# Shaping a nanobody against a bacterial hydrolase

A phenylalanine on a helix marks the binding site on our target, L-2-amino-thiazoline-4-carboxylic acid hydrolase from Eubacteriales. The binder is a 123-residue nanobody (VHH). All structures and outcomes here are computed predictions, not laboratory measurements.

Target: MKEYDPEKMISDSRFSVLFADSDKAMQEKVLSRIDRLVSDNRPYADDKNYGFLCNLFTSLAFVFSYEERGRTREESIAIVRNAMYDFVKPQINTMKKLSRLPVFVPFLKVYMPIKIRKTAGYGWNVELPQAPKNTFSMITHDCIFDQLFRKYGIPELTAVFCHIDDIIYDSLPGADFVYTQQIGNGGSCCDYSFVRK

Starting nanobody: EVQLVESGGGLVQPGGSLRLSCAASGFLFVFYAMSWVRQAPGKGLEWIGRIDNAGITSYNPSLKSLVTISRDNSKNTLYLQMNSLRAEDTATYYCARTLDLGMSSEDHDPDYWGQGTTVTVSS

Predicted starting complex, target first:
Amino acid sequence: MKEYDPEKMISDSRFSVLFADSDKAMQEKVLSRIDRLVSDNRPYADDKNYGFLCNLFTSLAFVFSYEERGRTREESIAIVRNAMYDFVKPQINTMKKLSRLPVFVPFLKVYMPIKIRKTAGYGWNVELPQAPKNTFSMITHDCIFDQLFRKYGIPELTAVFCHIDDIIYDSLPGADFVYTQQIGNGGSCCDYSFVRK
Amino acid sequence: EVQLVESGGGLVQPGGSLRLSCAASGFLFVFYAMSWVRQAPGKGLEWIGRIDNAGITSYNPSLKSLVTISRDNSKNTLYLQMNSLRAEDTATYYCARTLDLGMSSEDHDPDYWGQGTTVTVSS
């Protein structure tokens, strides 16, 4: 069974800087909340979901800890959102560079099935539909971010996480990132395609 | 076929520095996260650190001040710089390919390993 250690989960998450900048009382609250979230959600805390849960549980832990200290829901989400978006900024430029390579879409067609098999555990339902040679497509029907954020009464965090996909992929020079639905914006799925230009 | 070939090992005096290299071939290097792992005589594997395709590094906290991981995607080469070496740093050093792009801080087991290069820190 994959070990879910709160300190390691934070260091493996998009929130390591926010955590390091927090006072000790906040750090202790966040660690304690992650530990409880792991123990309360055992089917999700399986051998595959680790990377997703590092971000999912740490975001919940911070939002609830900020609220306990008197911040509004909106303020708490904004702090978590900004920390997470700051983390992904360097990856935006690298992804743009990679997208210019002619093998970018072919690489996704090889890599993404392997990644999904290794990392999409309990609660995920992902379809890899047949697509033209110049296209990689992936449809997520069930998403653990949607399921768990609803469970904890904060479904608006789902949209925050889904928007990261837009931030990273929407302006690639070498491929068009297209979809008609996102779960975080009220869709029944995320029907993503990457089409080589 | 995937190949990872470490080099740069050898005998070094305590307090010295050493730069290890890992030459990669047979896969699209720029799309993968890469790791360094070591094994001291009679001990288990010790993770040193990881570098993703964006150049973001993650280190074993106990080694963070002693090591630097870098990569040159134009040469398909991974590097490990080690400073202030001590006898306990004597080990076989392996480079490894990890399955993810490193965009999330996911903990993935390596899927390919090199043969290793031996570093001996001794007077």

Numbering is sequential along each chain, not by an antibody scheme, and residues are the binder's unless marked as the target's. That phenylalanine, target Phe107, initially meets the binder's Leu28, Phe31 and Tyr32 in CDR1 and Leu101 in CDR3.

## Trial 1: D52N

Asp52 in CDR2 grazes target Gln91. Predicted binding strength for D52N is far higher than for the starting design, and the swap is kept.

Asn52 and Asn53 both hydrogen-bond to target Gln91, while Trp47 gains contact with target Lys8. An amide can donate hydrogen bonds as well as accept them, which probably suits this neutral partner better than a carboxylate.

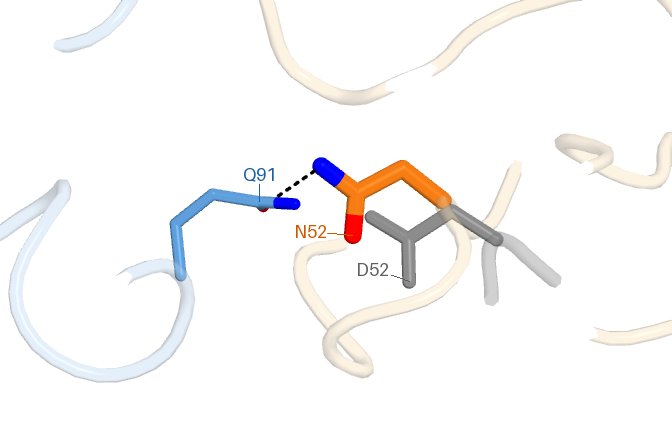
D52N beside target Gln91, with the old side chain gray, the new one orange and target residues blue. Each close-up shows one of several predicted models, with close polar atoms joined by dashes; the text goes by what most predictions agree on, which may be fewer bonds.

## Trial 2: R50H+D107T

Arg50 in CDR2 forms a salt bridge with target Asp12, and Asp107 in CDR3 with target Lys118. With both swaps, modelled binding drops, so neither is kept.

Neither replacement holds a steady contact. Lost charge pairing is the likely cost, though this trial cannot apportion it.

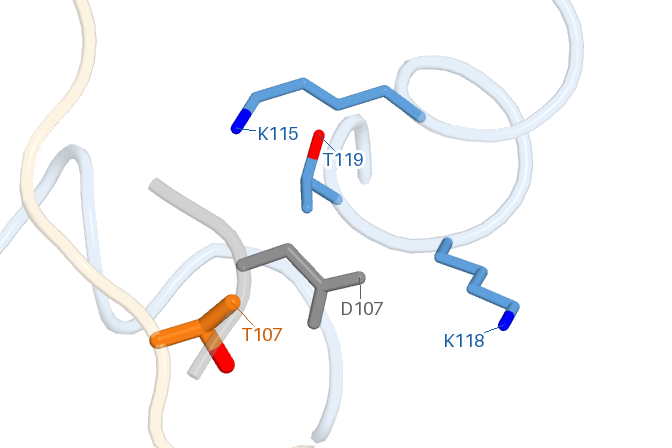
D107T near target Lys115, Lys118 and Thr119.

## Trial 3: S105F

Ser105 in CDR3 touches target Phe52, and its backbone hydrogen-bonds to target Lys115. Predicted binding moves upward with S105F, which is carried forward.

The ring nestles among target Phe52, Met112, Lys115, Ile116, Ala120, Val126 and Met138. It appears to fill a largely hydrophobic pocket that serine leaves vacant.

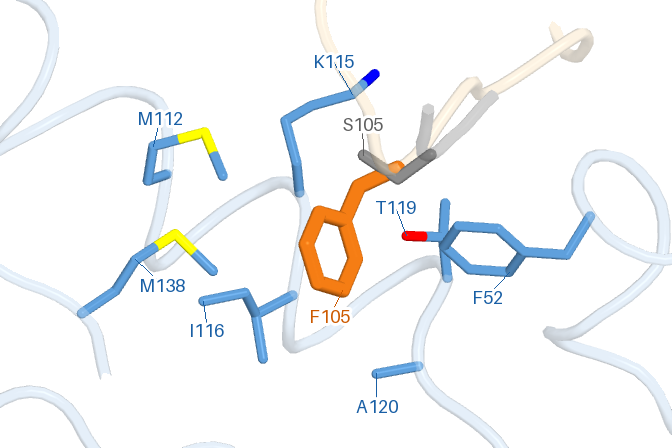
S105F among target Phe52, Met112, Ile116 and Met138.

## Trial 4: S58D

Ser58 in CDR2 lightly brushes target Ser11. Carrying S58D, the modelled complex appears far less stable than the best design so far, so serine stays.

The new carboxylate lies close to target Asp12, and Asn52 and Asn53 lose their bonds to target Gln91. Repulsion between like charges plausibly dislodges the loop.

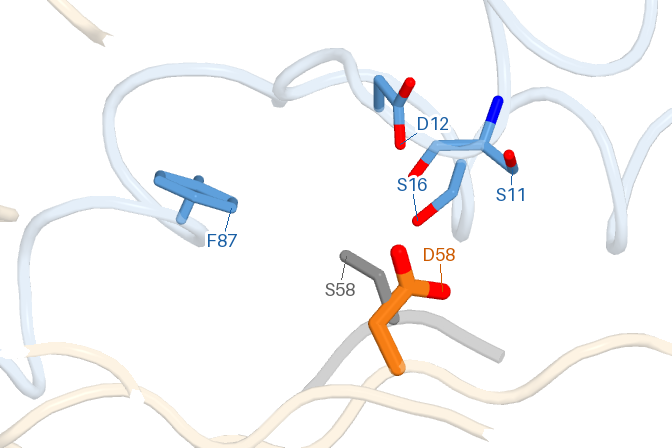
S58D near target Ser11 and Asp12.

## Trial 5: D109Q

Asp109 in CDR3 forms a salt bridge with target Lys2. Computed binding strength for D109Q is far lower than for the best design so far, and the swap is dropped.

Gln109 bonds instead to the backbone of target Asp47, and Met103 leaves target Tyr169. A neutral hydrogen bond seems a poor substitute for this charge pair.

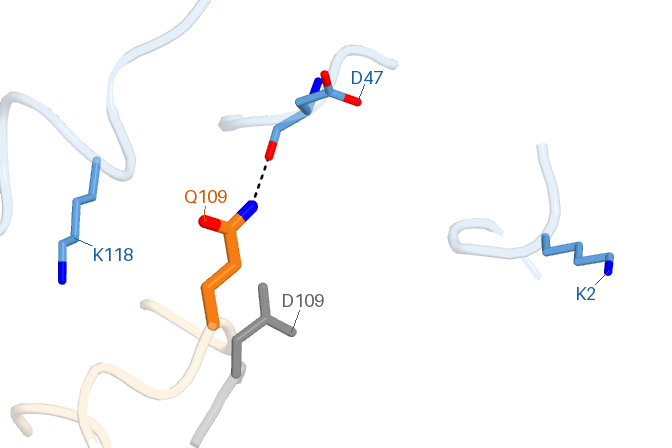
D109Q near target Lys2 and Asp47.

## Trial 6: F31I+G102Q

Phe31 rests against target Leu98, Leu101 and Phe107, while Gly102 in CDR3 skims target Gln91, Met95 and Ile168. With this pair, predicted binding falls, and both swaps are set aside.

Ile31 touches target Thr94 and Leu98 but misses the phenylalanine, and Gln102 leans on target Gln91. Lost aromatic packing, added bulk in CDR3 or both could be responsible.

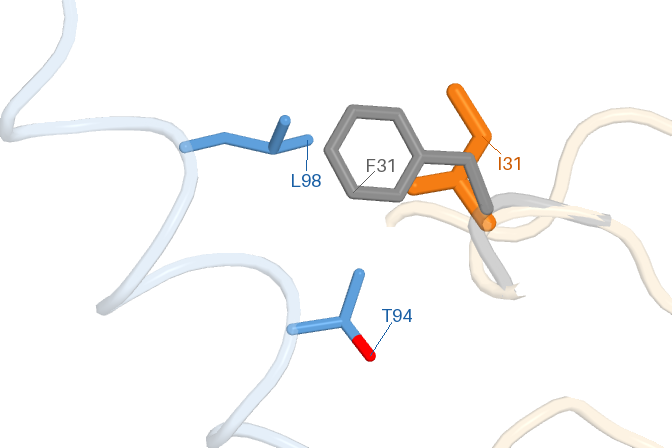
F31I near target Thr94 and Leu98, with the old binder overlaid on the new pose.

## Trial 7: G102H

Gly102, with its faint contacts around target Gln91, now changes alone. The predicted direction for binding is downward, and glycine stays.

His102 hydrogen-bonds to target Gln91, but Asn53 and the backbone of the binder's Leu101 stop doing so. The added side chain may gain its contact at its neighbours' expense.

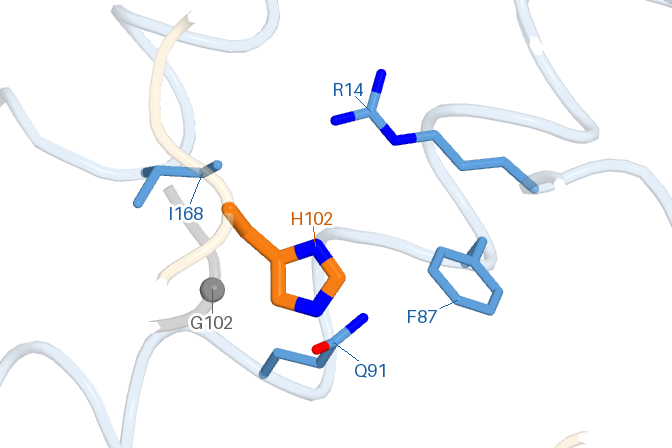
G102H near target Phe87, Gln91 and Ile168.

## Trial 8: E106L

Glu106 in CDR3 makes a salt bridge with target Arg14. With E106L, the complex is predicted to be much less stable than the best design so far, and the swap is discarded.

Leucine only grazes target Gly51 and Asn55. It apparently gives up a long polar reach without finding a hydrophobic surface in return.

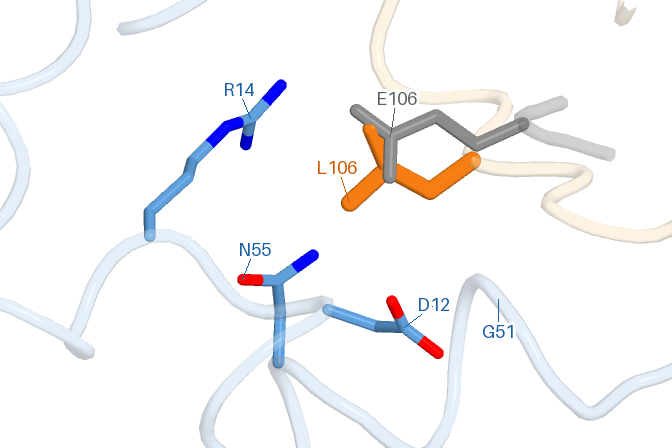
E106L near target Arg14, Gly51 and Asn55.

## Trial 9: E106I

The same Glu106, paired with target Arg14, becomes isoleucine. Predicted binding strength is far below that of the best design so far, so glutamate remains.

Ile106 makes only glancing contacts, and Asn52 and Asn53 release target Gln91. Together with leucine, this suggests that the position is ill suited to aliphatic side chains, however they branch.

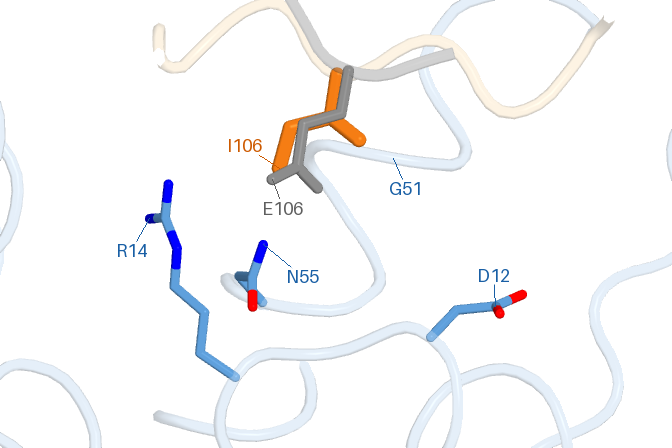
E106I near target Arg14, Gly51 and Asn55.

## Trial 10: F105T

Phe105 occupies the pocket lined by target Phe52, Ile116 and Met138. When threonine is tried, modelled binding drops, and phenylalanine is retained.

Thr105 merely brushes target Asn55. Like serine, it is probably too small and polar to fill the pocket.

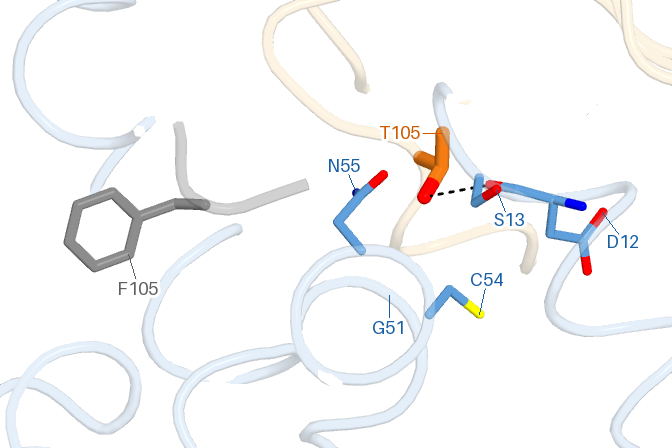
F105T near target Gly51 and Asn55, with the old binder overlaid on the new pose.

## Trial 11: V30P+F105L

Val30 in CDR1 lies against target Leu98, and Phe105 sits in its pocket. Predicted binding heads downward with the pair, which is not kept.

Pro30 scarcely reaches target Leu98, and Leu105 lies outside the pocket, grazing target Asp12. Hydrophobicity alone may not replace the ring, but the proline could also explain the loss.

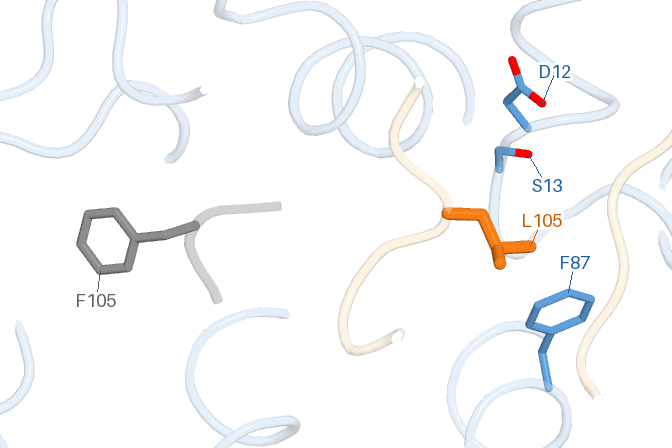
F105L near target Asp12, Ser13 and Phe87, with the old binder overlaid on the new pose.

## Trial 12: I56Y

Ile56 in CDR2 sits against target Phe87 and Pro90. Carrying I56Y, the computed complex appears far less stable than the best design so far, so isoleucine stays.

Tyr56 still touches target Phe87 and hydrogen-bonds to target Ser16, but Asn52 and Asn53 lose their bonds to target Gln91. Accommodating the larger ring likely shifts CDR2.

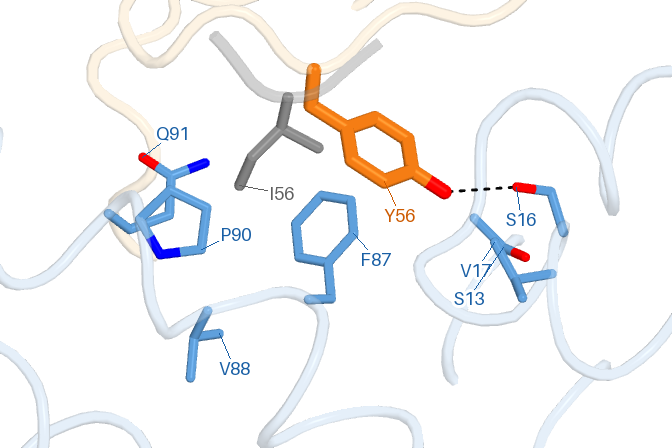
I56Y near target Ser16, Phe87, Pro90 and Gln91.

## Trial 13: G102S

Gly102, just within reach of target Gln91, Met95 and Ile168, receives a small side chain. Expected binding strength for G102S is lower than for the best design so far, and the swap is dropped.

Ser102 makes little contact, while Leu99 loses target Phe107. Since histidine also fares worse, the loop may depend on glycine's backbone freedom.

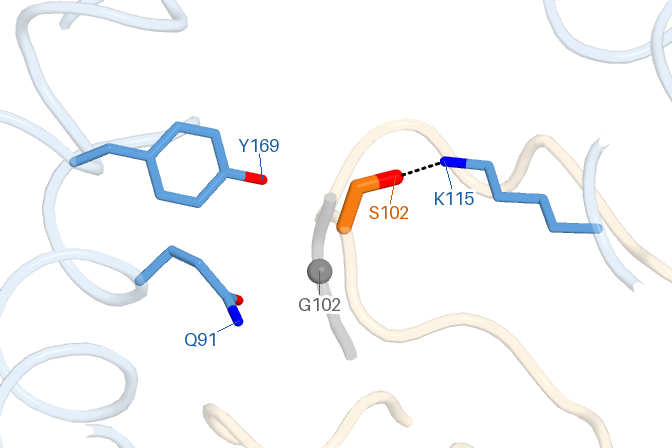
G102S near target Gln91, Lys115 and Tyr169.

## Trial 14: Y59N+L101F

Tyr59 in CDR2 grazes target Ser11. The binder's Leu101 contacts target Phe107 and Tyr111, and its backbone bonds to target Gln91 and Tyr111. With both swaps, modelled binding rises, and the pair is carried forward.

The Asn59 backbone hydrogen-bonds to target Ser11, and Phe101 spreads across target Phe107, Leu108, Met112 and Lys115. Broader hydrophobic packing and the new bond may each help, but their effects cannot be separated.

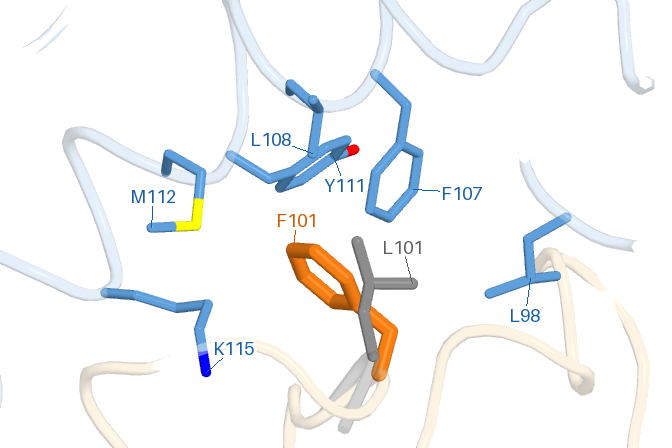
L101F among target Phe107, Leu108, Met112 and Lys115.

## Trial 15: E106D

In the updated design, Glu106 only skims target Gly51, Asn55, Lys115 and Thr119. Predicted binding moves downward with E106D, so glutamate stays.

Asp106 touches target Gly51 and forms a salt bridge with target Lys115, yet Leu28 and Leu99 lose target Phe107. The charge is unchanged, so side-chain length probably matters too.

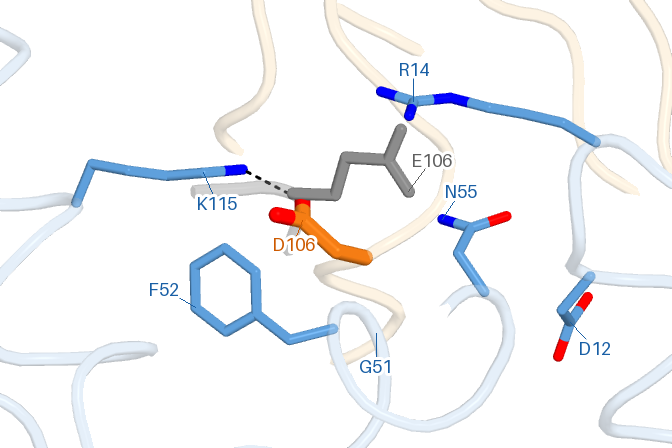
E106D near target Gly51 and Lys115.

## Trial 16: D107T

Asp107 lies against target Lys118 and Thr119, forming a salt bridge with the lysine. Carrying D107T alone, the modelled complex appears less stable than the best design so far, and aspartate is retained.

Thr107 touches target Lys115, Lys118 and Thr119, but the salt bridge disappears, as do backbone bonds from Leu99 and Phe105 to target Lys115. Packing apparently cannot make up for these polar interactions.

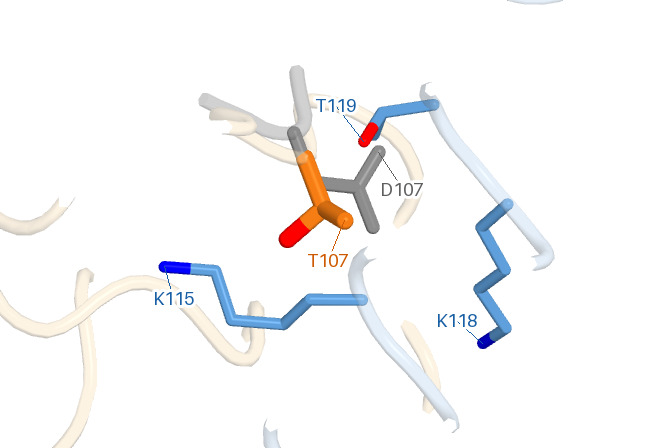
D107T beside target Lys115, Lys118 and Thr119.

## The design with D52N+Y59N+L101F+S105F

The overall best design comes from trial 14 and is predicted to bind far better than the start.

Final nanobody: EVQLVESGGGLVQPGGSLRLSCAASGFLFVFYAMSWVRQAPGKGLEWIGRINNAGITSNNPSLKSLVTISRDNSKNTLYLQMNSLRAEDTATYYCARTLDFGMSFEDHDPDYWGQGTTVTVSS

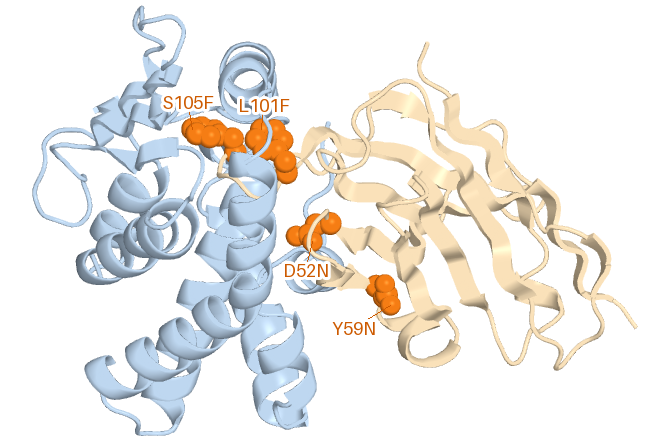
The final complex, with the target pale blue, the binder pale orange and side chains that differ from the start as orange spheres.

## What this target wants

The predictions favor a hydrophobic core. Binder position 105 prefers an aromatic ring in the pocket by target Phe52, Ile116 and Met138. Phe31, Leu99 and Phe101 gather around target Phe107, and Met103 meets target Met95 and Tyr169, although none of these is tested alone.

Around that core, they favor matched polar groups: a neutral amide at 52 for target Gln91, aspartates at 107 and 109 for target Lys118 and Lys2, and glutamate at 106. Glycine suits 102, and isoleucine suits 56.

They disfavor negative charge at 58 beside target Asp12, tyrosine's bulk at 56, a side chain at 102, small polar residues at 105, aliphatic or shortened side chains at 106, and loss of charge at 107 or 109. A new hydrogen bond or salt bridge is worth judging by what the rest of the modelled interface gives up to make it.